# Fitting a nanobody to the flagellar secretion chaperone FliS

Target, bacterial FliS: MVPTQQYQKVQVMTADKVRLIIMLYEGVMNFNKRAQMAIEAGDIDQRNKWINKSMAIVSELNDALNMEVGGEVASNLRRLYFYVMTRLTEANVRNDAAQLDVVNRIMGELKAGWEGIASENSAAHRQEKRPDGAGIHYGV

Starting nanobody: QVQLVESGGGLVQPGRSLRLSCAASGYNFRLTRMAWYRQAPGKQRELVASIIAEVLTNYADSVKGRFTISRDNGKNTVYLQMNSLKPEDTAVYYCNVDSEKYWGQGTQVTVSS

The site is a helical surface of FliS where nonpolar residues such as L20, M23, L24, I57 and A64 lie beside the charged D16, K17 and E60. At the start, the nanobody's CDR1 residues R30 and L31 meet target A64. In CDR2, I52, V55 and L56 supply further packing, and framework N73 hydrogen-bonds to target E60. Numbering is sequential along each chain and follows no antibody scheme.

All structures and outcomes here, whether gains, losses or ties, are computational predictions rather than measurements. Each step mutates the incumbent, the best design so far, and is compared with it.

## Step 1

Q: What happens with Y to F at position 27 and L to K at position 31, both in CDR1?

A: The pair is expected to reduce affinity, so the starting design stays. Y27 only grazes target K17, while L31 packs against target A64 and Y138. The variant cannot be placed reliably on FliS. Putting a charge into a nonpolar contact may be costly, but the two mutations cannot be judged separately.

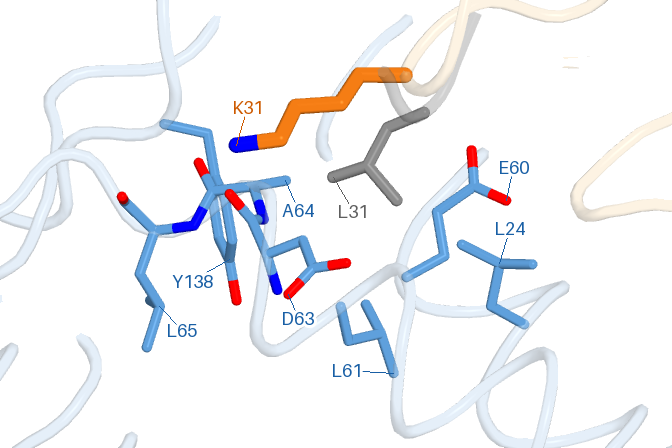
L to K at position 31, overlaid on the earlier pose near target L24, A64 and Y138, with the old side chain gray, the new one orange and target residues blue. In every panel, a dashed line is a polar contact in that particular model; the discussion ignores those that don't recur across predictions.

## Step 2

Q: How about R to F at position 30 in CDR1, with L to M at position 56 in CDR2?

A: Together they are expected to reduce affinity, and neither is kept. In the incumbent, R30 rests on target A64 and L56 on target M23. Both replacements are hydrophobic, yet the variant's pose is uncertain, which suggests that nonpolar character alone is not enough.

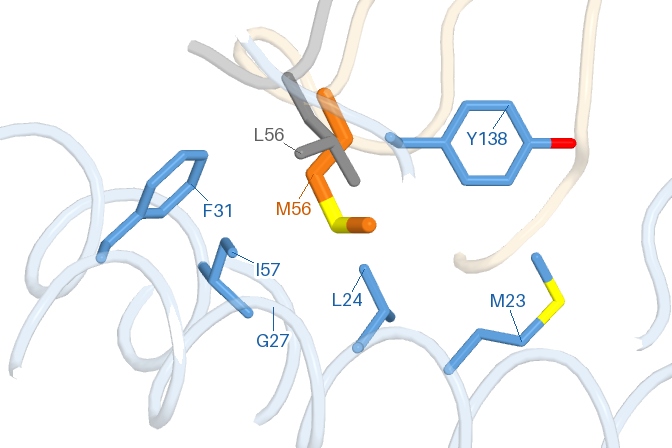
L to M at position 56, with target M23, L24 and F31.

## Step 3

Q: What follows from I to V at position 52 and L to T at position 56?

A: This CDR2 pair is expected to reduce affinity and is dropped. I52 covers target L20, M23 and L24, and L56 shares M23. Both replacements are smaller, and threonine adds a hydroxyl. They may leave this greasy patch underfilled, though no dependable pose confirms it.

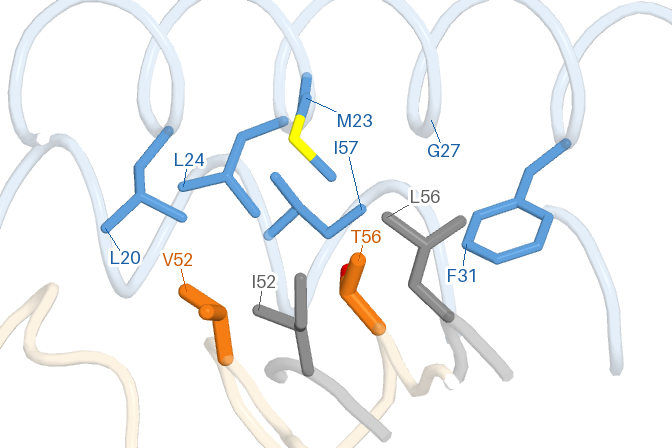
I to V at position 52 and L to T at position 56, with target L20, M23 and L24.

## Step 4

Q: What do R to Y at position 30 and L to F at position 31 do?

A: These mutations are expected to reduce affinity, leaving the incumbent in place. Both original residues lean on target A64. Two rigid rings might fit poorly against that stretch of helix, but the variant's placement is too uncertain to show a clash or single out either one.

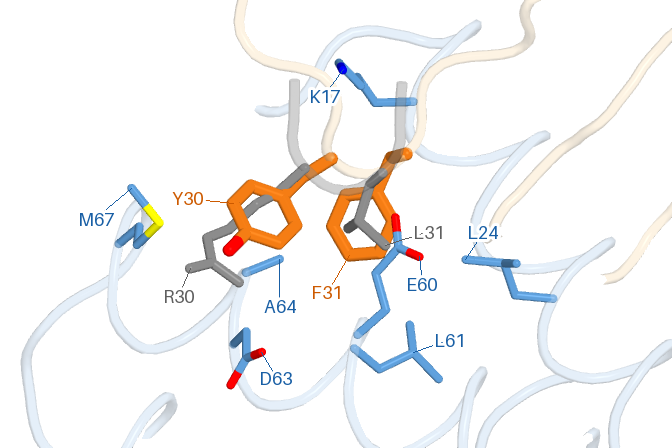
R to Y at position 30 and L to F at position 31, with target L24, A64 and M67.

## Step 5

Q: And R to S at position 30, on its own?

A: Serine is expected to reduce affinity, so arginine stays. R30 packs against target A64, whereas the variant has no trustworthy pose. Serine lacks both arginine's reach and its charge, and either loss could matter.

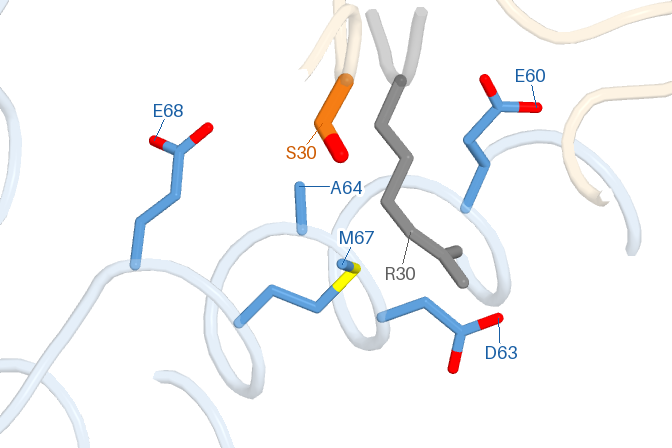
R to S at position 30, with target D63, A64 and M67.

## Step 6

Q: How does L to Y at position 56 fare?

A: This mutation is expected to reduce affinity and is set aside. Leucine lies against target M23, but with tyrosine the binding geometry is unresolved. Since methionine and threonine also appear in losing variants, albeit alongside other mutations, leucine's particular size and shape may suit this spot.

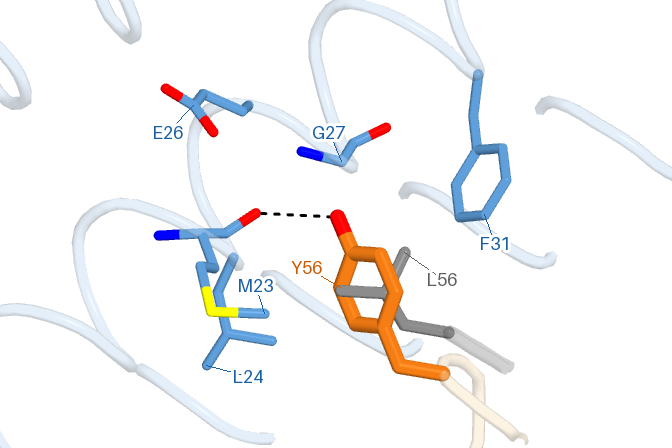
L to Y at position 56, with target M23, G27 and F31.

## Step 7

Q: What comes of L to I at position 31 in CDR1, with E to S at position 54 in CDR2?

A: The pair is expected to enhance affinity greatly, and this variant becomes the incumbent. Where L31 touches target A64 and Y138, I31 packs against L20, L24 and A64, and its backbone hydrogen-bonds to target K17. E54 merely brushes target E60, whereas S54 hydrogen-bonds to it.

Isoleucine branches closer to the backbone, which may seat CDR1 differently. Serine replaces a negative charge near a target carboxylate with a hydrogen-bond donor. Both are plausible benefits, and the credit cannot be divided.

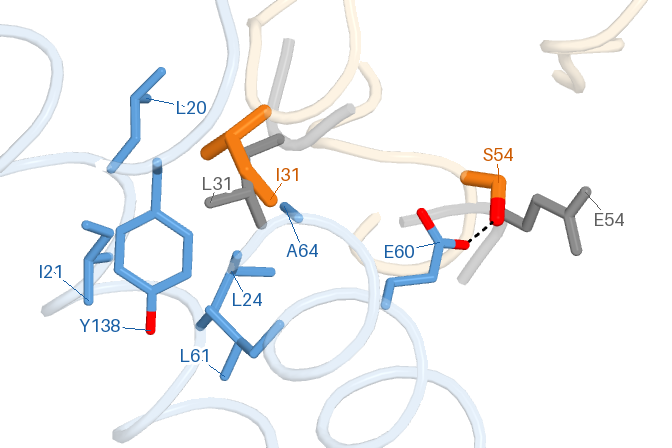
L to I at position 31 and E to S at position 54, with target L20, L24, E60 and A64.

## Step 8

Q: What is the effect of S to L at position 54?

A: Leucine is expected to reduce affinity sharply, so S54 remains. The leucine side chain cannot donate the hydrogen bond that serine offers target E60, and no reliable pose emerges. The position seems to favor a small, neutral, polar residue.

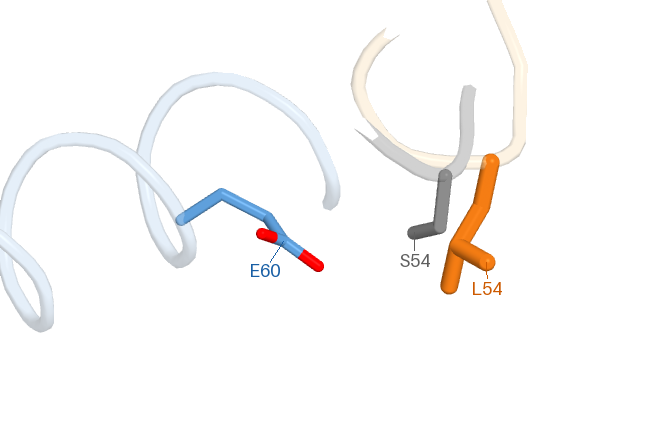
S to L at position 54, with target E60.

## Step 9

Q: What if R to K at position 30 accompanies S to L at position 54?

A: The combination is expected to reduce affinity greatly and is discarded. It alters the residues contacting target A64 and E60, and its pose is doubtful. L54 alone already brings a large predicted loss, so this says little about lysine.

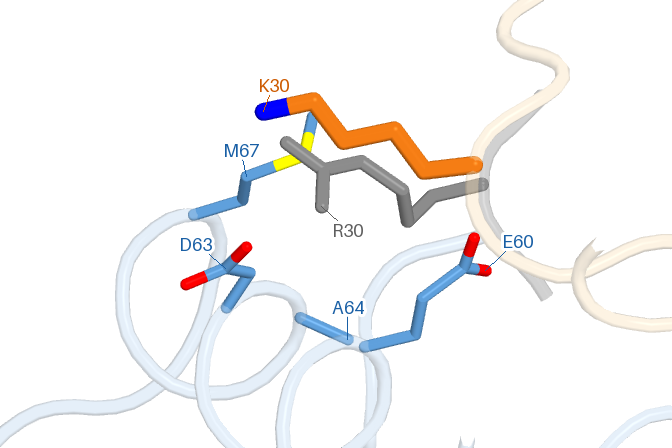
R to K at position 30, with target E60, A64 and M67.

## Step 10

Q: What about N to V at position 28, in CDR1?

A: Valine is expected to reduce affinity substantially, and asparagine is retained. N28 makes only glancing contact with target V140, and the variant cannot be positioned with confidence. So faint a contact does not explain the loss. Asparagine may support a loop shape that valine disfavors.

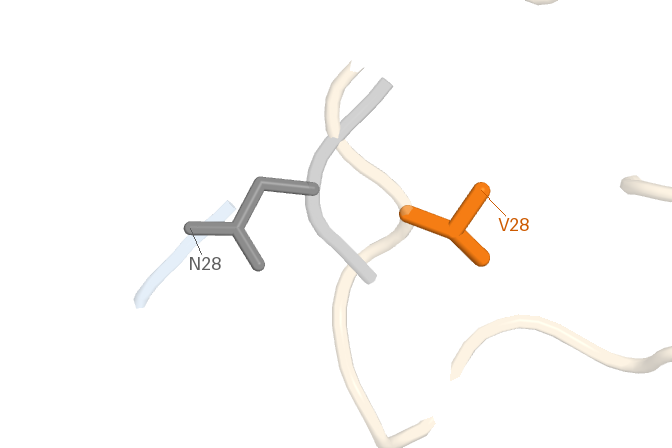
N to V at position 28, overlaid on the earlier pose, with no target residue close enough to draw.

## Step 11

Q: How do R to S at position 33 in CDR1 and I to R at position 52 in CDR2 work out?

A: They are expected to reduce affinity by a wide margin, and the incumbent stands. R33 skims target L20, while I52 sits on L20, M23 and L24. The variant lacks a credible pose. A charge on that hydrophobic patch is probably unfavorable, but removing R33 could contribute too.

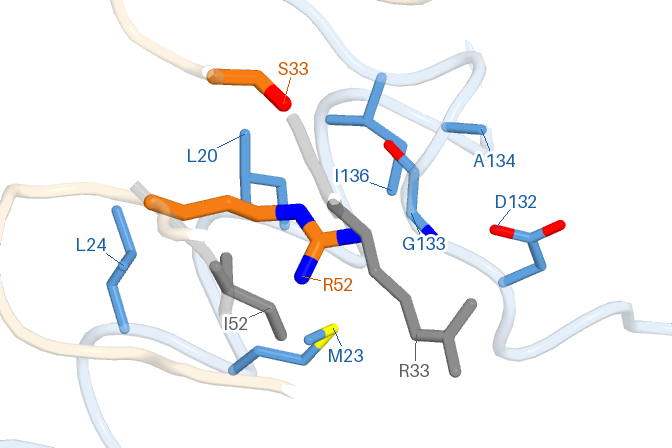
R to S at position 33 and I to R at position 52, with target L20, M23 and L24.

## Step 12

Q: What does R to T at position 33 do alone?

A: It is expected to reduce affinity greatly, so R33 stays. Arginine and threonine both only graze target L20, and the nanobody's L56 even gains packing against target I57. The contacts do not account for this result. Arginine's length or charge may matter indirectly, which would also fit the serine variant.

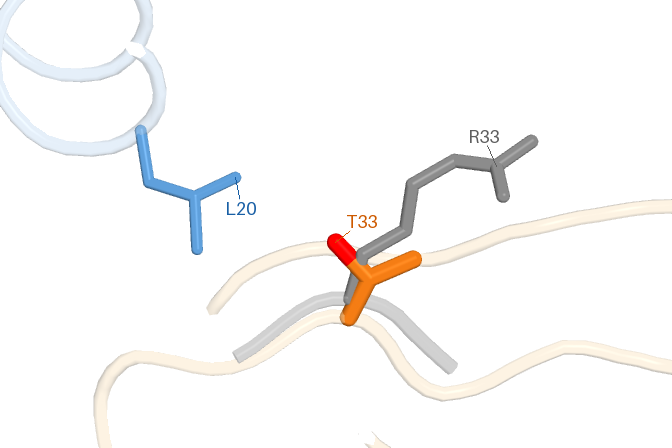
R to T at position 33, with target L20.

## Step 13

Q: Where does M to S at position 34, in CDR1, lead?

A: It is expected to enhance affinity greatly, and S34 joins I31 and S54 in the new incumbent. Neither methionine nor serine holds a steady contact with FliS, so direct contacts offer no explanation. This position usually points into a nanobody's core, and a smaller residue might let CDR1 settle differently.

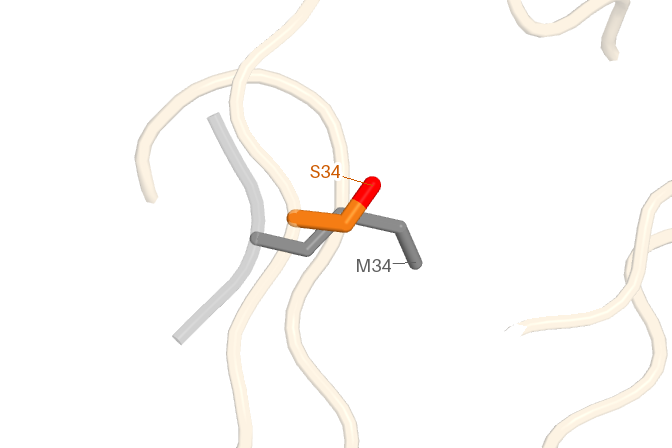
M to S at position 34, with no target residue close enough to draw.

## Step 14

Q: What results from I to V at position 31?

A: Valine is expected to leave affinity about the same, and isoleucine is kept. In the current incumbent, I31 packs against target L24, L61 and A64. V31 packs against target K17 instead, while preserving the backbone hydrogen bond to it. That bond and the branching common to both residues may matter more than the exact packing partners.

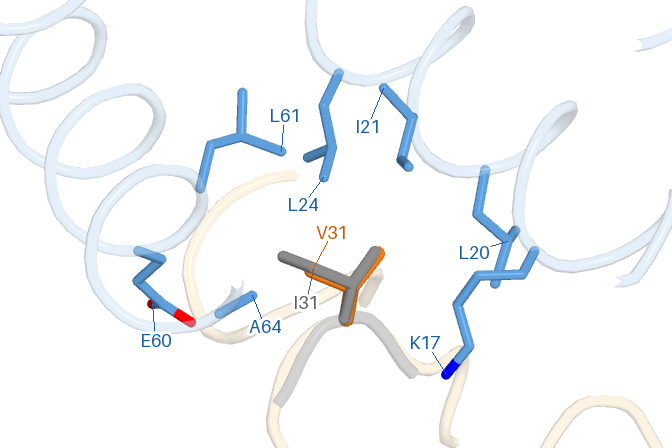
I to V at position 31, with target K17, L24, L61 and A64.

## Step 15

Q: How does T to V at position 32, in CDR1, compare?

A: Affinity is expected to stay roughly level, so the incumbent holds. T32 lightly touches target K17 and L20. V32 brushes only L20, and the nanobody's I31 loses its packing against target L61. The two side chains are similar in shape, and the hydroxyl appears dispensable.

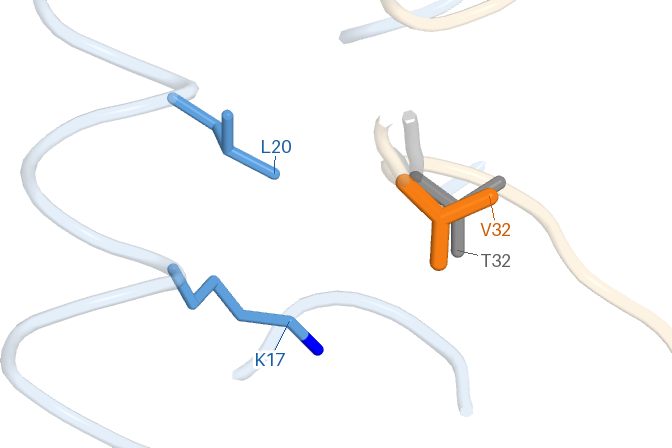
T to V at position 32, with target K17 and L20.

## The resulting design

The best design overall comes from step 13: QVQLVESGGGLVQPGRSLRLSCAASGYNFRITRSAWYRQAPGKQRELVASIIASVLTNYADSVKGRFTISRDNGKNTVYLQMNSLKPEDTAVYYCNVDSEKYWGQGTQVTVSS

It carries L to I at position 31, M to S at position 34 and E to S at position 54. It is expected to enhance affinity greatly over the start, although its modelled interface is only moderately certain.

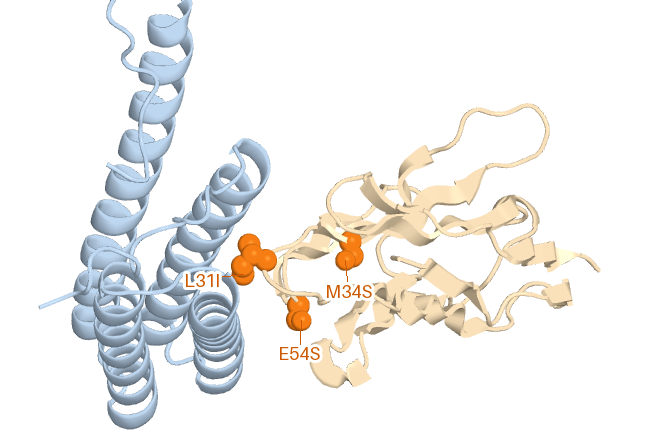
The final complex, with FliS pale blue, the nanobody pale orange and side chains that differ from the start as orange spheres.

## What FliS wants from a binder

The predictions favor aliphatic side chains across the nonpolar helical surface. The nanobody's I52 covers target L20, M23 and L24, with A53 also on L24. V55 meets target F31, K53, A56 and I57, and L56 meets target L24 and F31. Position 31 suits isoleucine or valine, with a backbone hydrogen bond to target K17.

Around that patch, they favor neutral hydrogen-bond donors facing the acidic residues. The nanobody's S54 and N73 engage target E60, and S99 in CDR3 engages target D16. Nanobody D98 also lies near D16, a possible repulsion that remains untested.

They also favor keeping the nanobody's R30 and R33, which finally rest on target M67 and L20, along with N28 and the small S34, whose effects appear indirect. Mutations to avoid are serine at 30, threonine at 33, valine at 28, leucine at 54 and tyrosine at 56. Positive charges at 31 or 52 and aromatic rings at 30 or 31 also look unfavorable, though they are tried only in pairs.